# Minibinder variants against a Corynebacterium HIT domain-containing protein

The target is a HIT domain-containing protein from Corynebacterium.

Target sequence: MASVFSKIINGELPARFVYRDETCVAFLSIEPLRYGHTLVVPIEEVDKWTDLDPQTWAHLNEVALEIGGAIKTAFNTPRTGYIIAGFDVPHTHIHLFPTEKMEEYDFAKAFDADNTDDAAMDEAAARIRQHLGCNEEGFREED

Starting binder sequence: RLSRAELKKLLYKAWKQIYKLELAYERAKNSGKFSKSDYKAFKEIYERLFKYYKKIYSAYYASQ

Predicted structure:
């Protein structure tokens, strides 16, 4: 069975996209640590990041760097957190989230999907897209 | 008949339930204690929820 992220990528499930190219997508986590928590995900369904093609891995991190800068600015936090865990969804994903203290690195304290404010989630995605120059599908607008 | 706003709320609610079910499945599978009967039960619940989601999806985008 395809991962939930592959279902999002192929359009079976919705997501709040903030970035998209031919190699990867980025969209908001539905269980955010903080509003603005974004997942950078390769289109290729590879479970463990250590099994990725090196060029794909490098590209994910180039994208993560740009999105991480946008998150820091959009949410005015001193840092953007970066985590790869991978125990819940067997599809490589980089967690990027606005953060100001170590205690926020705790998935047990993340919002449950039913407890997020949809308007705030929409606003967070729009804010990140605006800083990246991307449309609602995640594509850069000068393309 | 439901309004577009009401359909949008239902669409997001169904989507969140599908996502939670997918995560619960992956955690159970990774536990090493996930039987064939557990998988069958999960698949039945998932298919019902996904059919409901697709009905709302179709209604919402048809009303544009």
């Amino acid at each position: 069975m395809a991962s939930v992220f592959s279902k999002i990528i192929n359009g079976e499930l919705p997501a709040r996209f903030v970035y998209r190219d031919e190699t990867c997508v980025a969209f908001l986590s539905i269980e955010p640590l903080r509003y603005g928590h974004t997942l950078v995900v390769p289109i290729e369904e590879v479970d463990k990041w250590t099994d990725l093609d090196p060029q794909t891995w490098a590209h994910l991190n180039e994208v993560a760097l740009e999105i991480g800068g946008a998150i820091k600015t959009a949410f005015n936090t001193p840092r953007t957190g970066y985590i790869i865990a991978g125990f819940d969804v067997p599809h490589t994903h980089i967690h990027l989230f606005p953060t100001e203290k170590m205690e926020e690195y705790d998935f047990a304290k993340a919002f449950d999907a039913d407890n997020t404010d949809d308007a705030a989630m929409d606003e967070a995605a729009a804010r990140i897209r605006q800083h990246l120059g991307c449309n609602e599908e995640g594509f850069r607008e000068e393309d | 008949r439901l309004s577009r706003a009401e359909l949008k709320k239902l669409l997001y609610k169904a989507w969140k339930q599908i996502y939670k079910l997918e995560l619960a499945y992956e955690r159970a599978k990774n536990s090493g204690k996930f039987s064939k009967s557990d998988y069958k039960a999960f698949k039945e619940i998932y298919e019902r929820l996904f059919k409901y989601y697709k009905k709302i999806y179709s209604a919402y985008y048809a009303s544009q």

All structures and outcomes here are model predictions, not experimental measurements.

## Glutamine in place of Arg27, tryptophan in place of Tyr46

Arg27, on the binder's first helix, forms a salt bridge with target Asp88, while Tyr46, on the second, hydrogen-bonds to target Lys7. The variant ranks worse than the parent sequence, the best design so far. The model cannot place it reliably, so its contacts are unknown. Losing either polar interaction could be responsible.

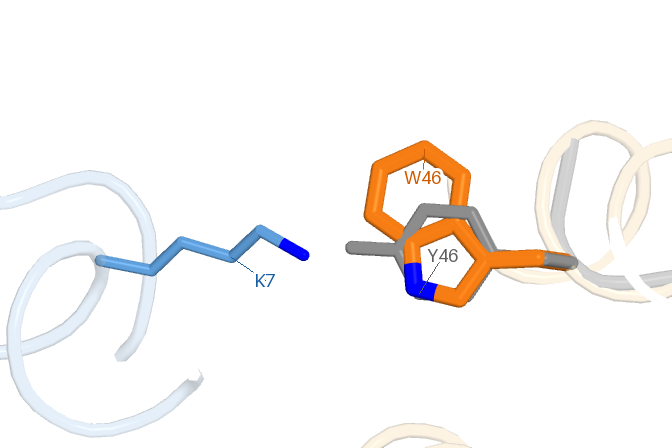
Tryptophan in place of Tyr46 near target Lys7, overlaid on the parent's pose, with the old side chain gray, the new one orange and target residues blue. In every panel, a dashed line is a polar contact in that particular model; the text follows the consensus of the predictions, so the two can differ.

## Lysine in place of Glu22, phenylalanine in place of Tyr46

Glu22, on the first helix, rests against target Val4 and pairs with target Lys7, the partner of Tyr46's hydroxyl. This variant scores below the parent, and its pose is uncertain. A plausible reason is that it sets a positive charge beside target Lys7 while removing the hydrogen bond to that residue.

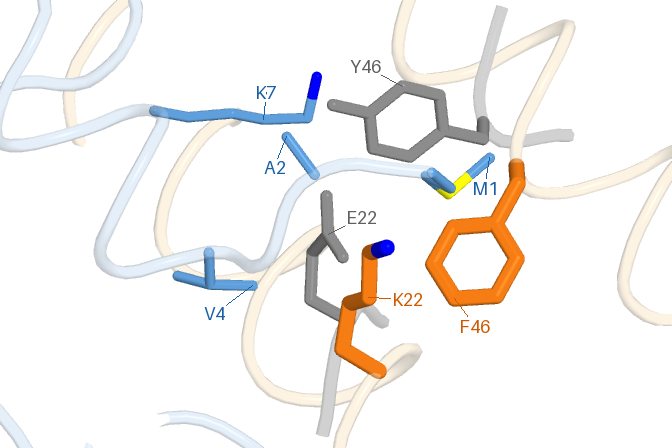
Lysine in place of Glu22 and phenylalanine in place of Tyr46, with target Met1, Val4 and Lys7.

## Arginine in place of Asn30, arginine in place of Tyr57

Asn30, on the first helix, hydrogen-bonds to the backbone of target Phe87. Tyr57, on the second, has no lasting contact. The pair comes out ahead in the prediction and becomes the parent sequence.

Arg30 keeps the backbone bond, lies against Phe87 and adds a salt bridge to target Asp88, while Arg57 reaches the backbone of target Glu12. Arginine's length and hydrogen-bond donors probably suit these loops, though the two contributions cannot be separated.

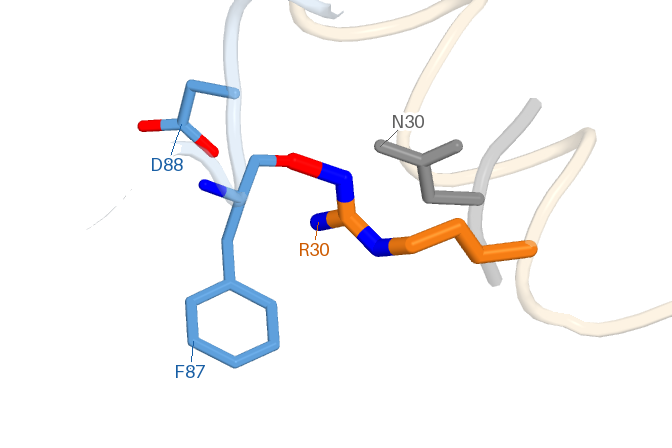
Arginine in place of Asn30, with target Phe87 and Asp88.

## Phenylalanine in place of Tyr12, tyrosine in place of Glu26

On the first helix, Tyr12 lies against target Arg16 and Glu26 against target Pro90. The variant ranks level with the parent, which is kept. Phe12 only grazes Arg16, while Tyr26 spreads over target Asp88, Val89 and Pro90. The loss and gain may cancel, or neither may matter much.

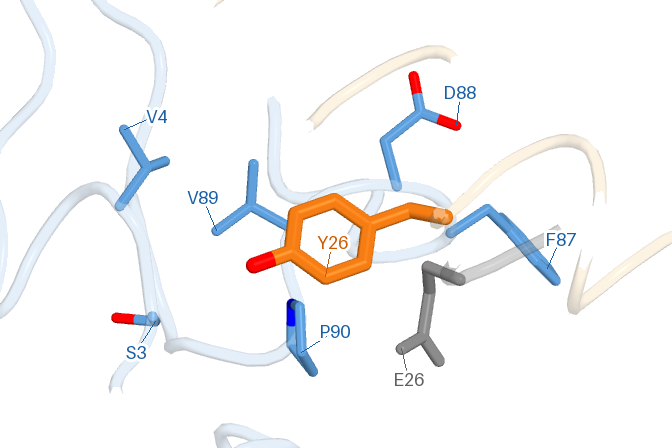
Tyrosine in place of Glu26, with target residues including Asp88, Val89 and Pro90.

## Glycine in place of Tyr53, serine in place of Arg57

Tyr53, on the second helix, covers target Leu13 and Pro14, and both it and Arg57 hydrogen-bond to the backbone of target Glu12. These mutations are predicted to diminish binding. Neither new residue holds a contact, probably because both are too short to reach the loop. Glycine also tends to destabilize helices.

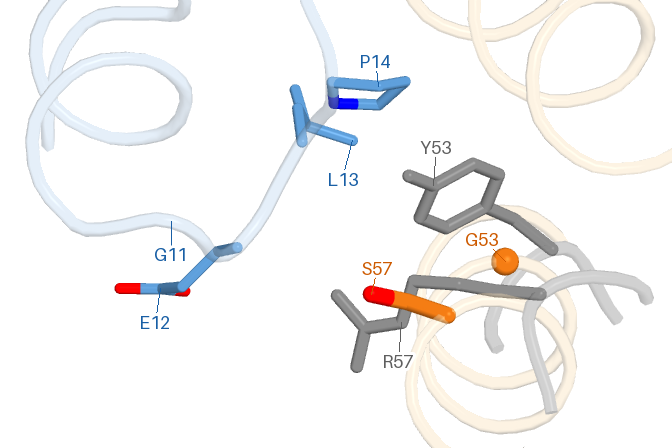
Glycine in place of Tyr53 and serine in place of Arg57, with target Gly11 through Pro14.

## Leucine in place of Glu22, methionine in place of Phe50

Glu22 contacts target Val4 and Lys7, and Phe50, on the second helix, sits against target Leu13. The variant ranks better, and both mutations are carried forward.

Leu22 gives up the salt bridge but nestles against Val4 and Lys7, and flexible Met50 meets both Glu12 and Leu13 on the target. Nonpolar contact appears to serve this patch well, and an acid at position 22 is evidently dispensable.

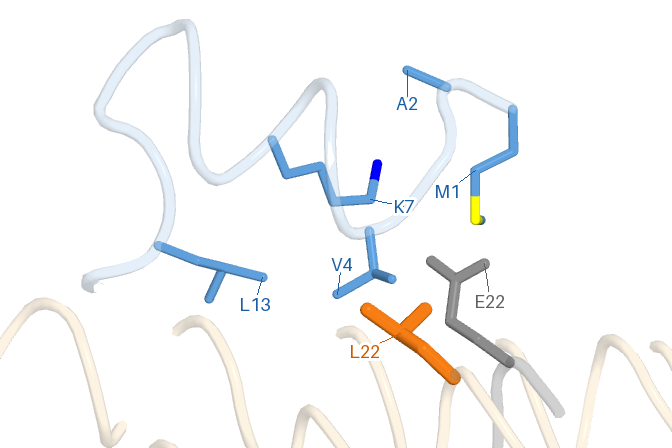
Leucine in place of Glu22, with target residues including Val4, Lys7 and Leu13.

## Arginine in place of Leu11, methionine in place of Tyr12, valine in place of Leu23

All three sit on the first helix. Leu11 has no stable contact, Tyr12 touches target Arg16 and Asp118 and hydrogen-bonds to target Asp122, and Leu23 skims target Glu31, Asp88 and Val89. The variant scores far above the parent and replaces it.

Val23 settles against Asp88, but Arg11 only brushes target Pro14, and Met12 hardly reaches Arg16 and Asp118. Elsewhere, binder Tyr53 gains contact with target Leu13, and binder Lys54 forms a salt bridge with target Glu12. The binder may seat better overall, but the local contacts do not explain so large a gain.

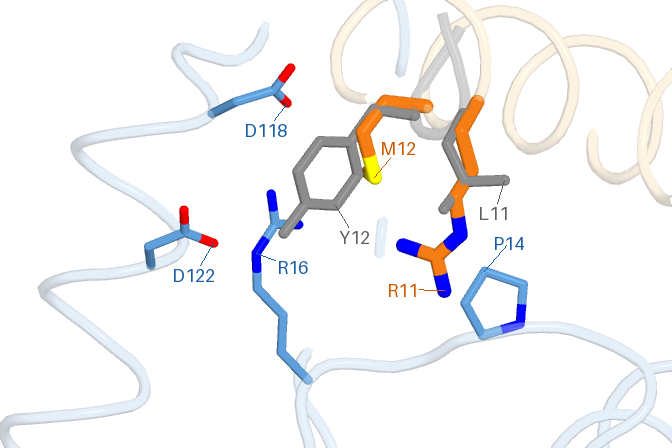
Methionine in place of Tyr12 and arginine in place of Leu11, with target Pro14, Arg16, Asp118 and Asp122.

## Arginine in place of Glu26, glutamine in place of Arg57

Glu26 lies against target Asp88 and Pro90, and Arg57 hydrogen-bonds to the backbone of target Gly11 and Glu12. The variant falls far behind in the prediction.

Arg26 keeps the same neighbors without forming a salt bridge. Gln57 scarcely reaches its loop, and binder Met50 and Lys54 both lose target Glu12. A loosened second helix is a likely cause, though Arg26 may contribute.

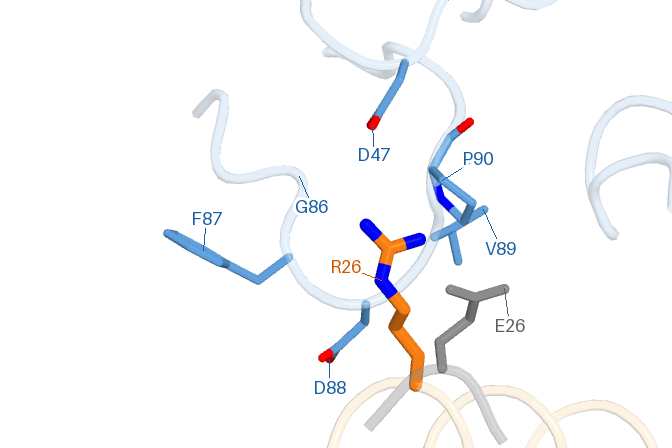
Arginine in place of Glu26, with target residues including Asp88 and Pro90.

## Phenylalanine in place of Lys8, glutamate in place of Tyr46, arginine in place of Lys55

Lys8, on the first helix, grazes target Asp122. On the second, Tyr46 now rests on target Met1, and Lys55 has no regular partner. Together the mutations rank far worse.

Glu46 gains a salt bridge to target Lys7, but it and binder Phe42 are no longer on Met1. Phe8 only skims target Asp118, and Arg55 stays unengaged. The Lys54 bridge also disappears, suggesting that the new charge pair costs more contact than it brings.

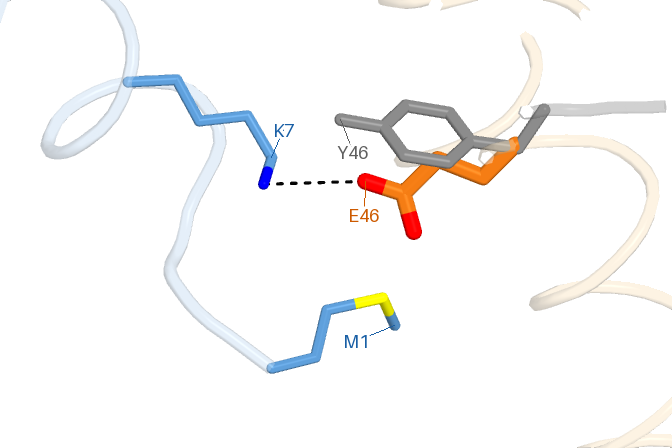
Glutamate in place of Tyr46, with target Met1 and Lys7.

## Phenylalanine in place of Lys8, threonine in place of Glu26

Lys8 sits at the edge of target Asp122, while Glu26 spans target Asp88 and Pro90. This variant scores below the parent. Phe8 leans on target Asp118, and the shorter Thr26 keeps Asp88 but misses Pro90. Binder Arg27 loses its packing against Asp88 and Arg30 its salt bridge there, so a weaker hold on that loop may be responsible.

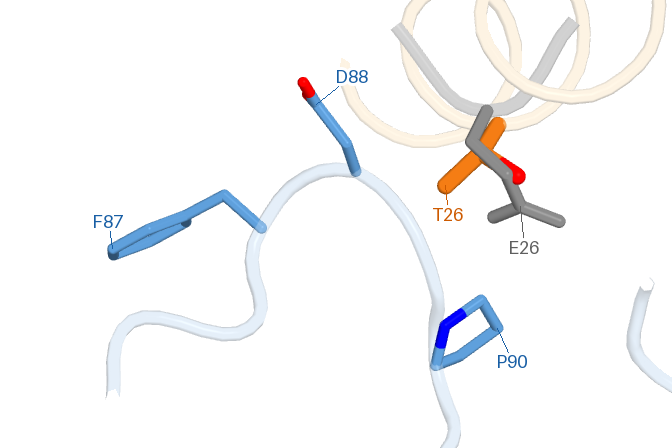
Threonine in place of Glu26, with target Phe87, Asp88 and Pro90.

## Phenylalanine in place of Lys8, alanine in place of Tyr53

Lys8 makes only glancing contact with target Asp122, whereas Tyr53 covers target Leu13 and Pro14. The pair is predicted to diminish binding sharply.

Ala53 hardly reaches Leu13, which binder Ile18 also loses, and Phe8 drifts toward target Pro14, Ala15 and Arg16. Binder Arg11 and Met12 move onto Pro14, but apparently cannot make up for the missing ring.

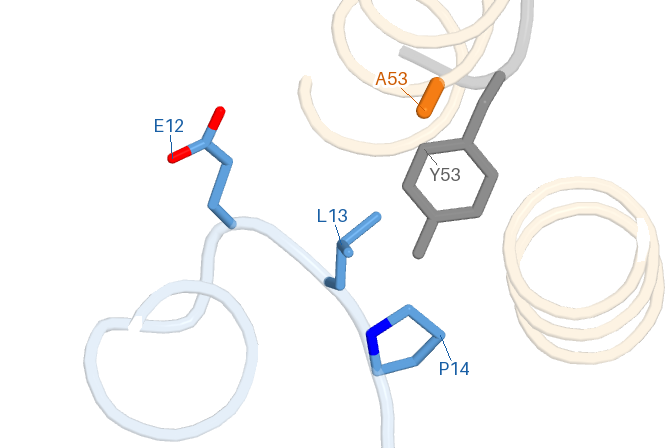
Alanine in place of Tyr53, with target Glu12, Leu13 and Pro14.

## Phenylalanine in place of Lys8, glutamate in place of Lys29

Lys8 brushes target Asp122, and Lys29, on the first helix, has no consistent contact. The variant ranks far worse.

Phe8 only skims target Asp118 and Asp122, and Glu29 finds no partner. Binder Arg30 switches from target Asp88 to Asp47, and binder Trp15 loses target Val4. Removing positive charge opposite an acidic surface may hurt, but the mutated residues' own contacts explain little.

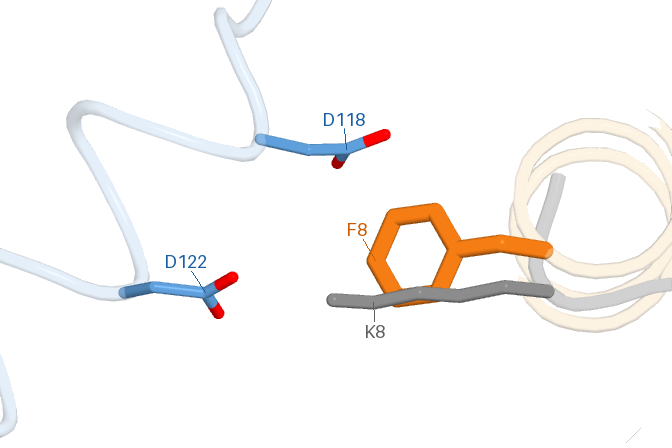
Phenylalanine in place of Lys8, with target Asp118 and Asp122.

## Alanine in place of Trp15, glutamate in place of Tyr46

Trp15, on the first helix, fills a hydrophobic patch of target Val4, Ile8, Leu13, Pro14 and Ile30, while Tyr46 rests on target Met1. The variant comes out behind in the prediction. Ala15 retains only Pro14, and Glu46 again trades Met1 for a salt bridge to target Lys7. Lost nonpolar burial is the likely cost.

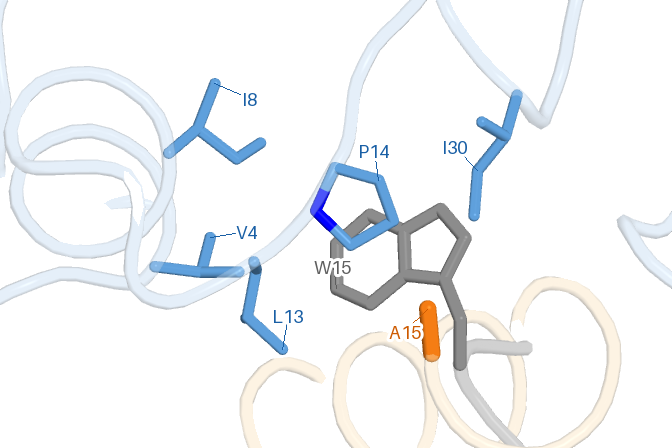
Alanine in place of Trp15, with target Val4, Ile8, Leu13, Pro14 and Ile30.

## Glutamate in place of Tyr46, alanine in place of Tyr53

These tyrosines cover target Met1 and the target's Leu13 and Pro14, respectively. Replacing both scores far below the parent.

Here Glu46 keeps Met1 while pairing with target Lys7. Ala53, however, makes no lasting contact, and binder Lys54 and Arg57 lose their bonds to target Glu12. The ring at position 53 may help position those neighbors.

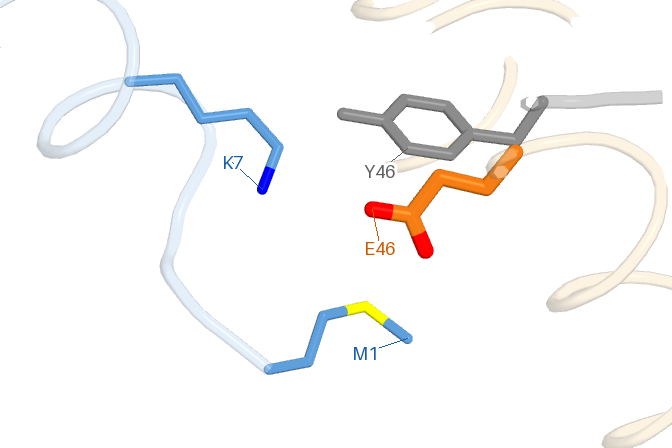
Glutamate in place of Tyr46, with target Met1 and Lys7.

## Alanine in place of Tyr53, alanine in place of Ser63

Tyr53 lies over target Leu13 and Pro14, while Ser63, at the end of the second helix, has no steady partner. A large drop in binding is predicted.

Neither alanine engages the target, and binder Met50, Lys54 and Arg57 lose interactions with target Glu12. Because position 63 is out of contact before and after, this is the clearest suggestion that Tyr53 matters in itself.

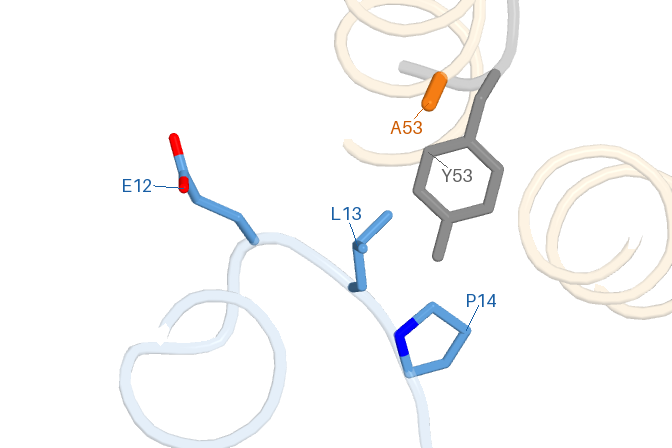
Alanine in place of Tyr53, with target Glu12, Leu13 and Pro14.

## Histidine in place of Tyr53, histidine in place of Lys54

Tyr53 contacts target Leu13 and Pro14, and Lys54 pairs with target Glu12. The variant ranks far worse.

His53 keeps Leu13 but not Pro14, His54 only grazes Glu12, and binder Arg57 loses its backbone bond to Glu12. Smaller than tyrosine and usually uncharged, histidine seems a poor substitute in these roles.

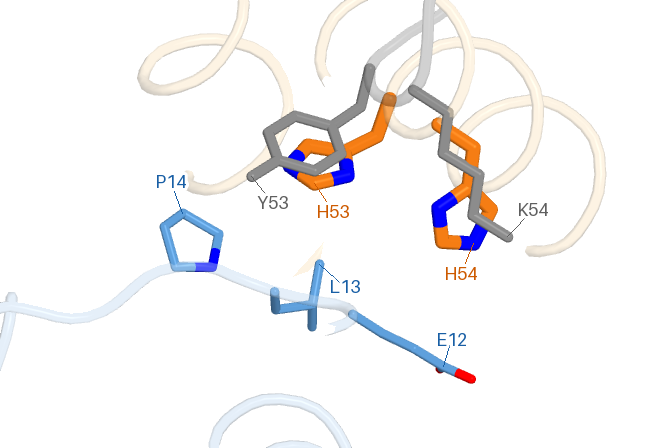
Histidine in place of Tyr53 and of Lys54, with target Glu12, Leu13 and Pro14.

## Glutamate in place of Lys16, leucine in place of Arg57

Lys16, on the first helix, touches target Ile30 and Ala113 and forms a salt bridge with target Asp118. Arg57 binds the backbone of target Gly11 and Glu12. The variant comes out far behind in the prediction.

Glu16 keeps Ala113 but sits close to target Asp112 and Asp114, where repulsion is expected. Leu57, whose side chain cannot hydrogen-bond, loses the loop. Either change could account for the drop.

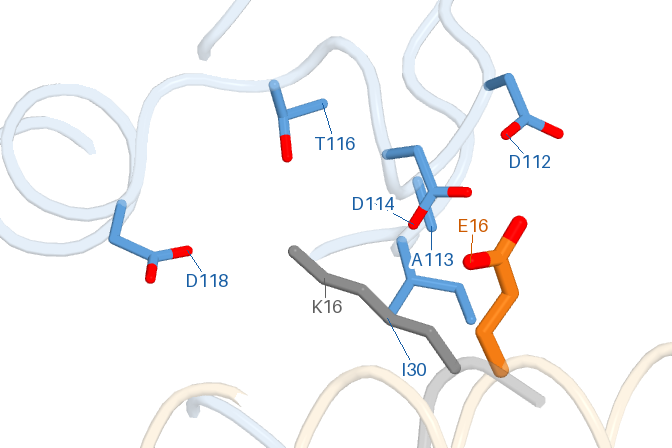
Glutamate in place of Lys16, with target residues including Asp112, Asp114 and Asp118.

## What the predictions favor

The best design carries Arg11, Met12, Leu22, Val23, Arg30, Met50 and Arg57. It ranks far better than the starting binder, and its interface is modelled with confidence.

Final binder sequence: RLSRAELKKLRMKAWKQIYKLLVAYERAKRSGKFSKSDYKAFKEIYERLMKYYKKIRSAYYASQ

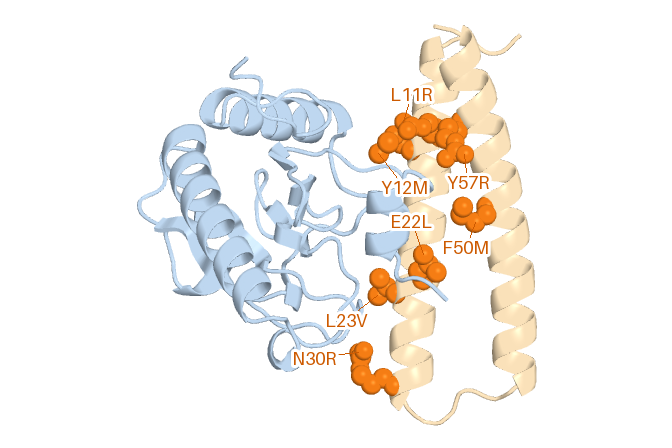
The final complex, with the target pale blue, the binder pale orange and side chains that differ from the start as orange spheres.

The predictions favor a nonpolar center. Binder Trp15 fills the patch between target Val4, Leu13 and Ile30, supported by Ile18, Tyr19, Leu22 and Met50. Binder Tyr53 covers target Leu13 and Pro14, and the binder's aromatic Phe42 and Tyr46 cover target Met1.

Around that center, they favor long, positive side chains. Binder Lys16 and Lys20 face target Asp112, Asp114 and Asp118. Binder Arg27 and Arg30 hold target Asp88, with Val23 and Glu26 packed alongside. Binder Lys54 and Arg57 secure the target's Gly11 and Glu12 loop.

They disfavor shrinking Trp15 or Tyr53, replacing Arg57, and placing an acid at position 16 or a lysine at 22. Every variant that replaces Tyr46 or puts phenylalanine at position 8 also ranks worse. Since mutations always come in groups, these preferences are inferences, and the best supported is to keep the large ring of Tyr53.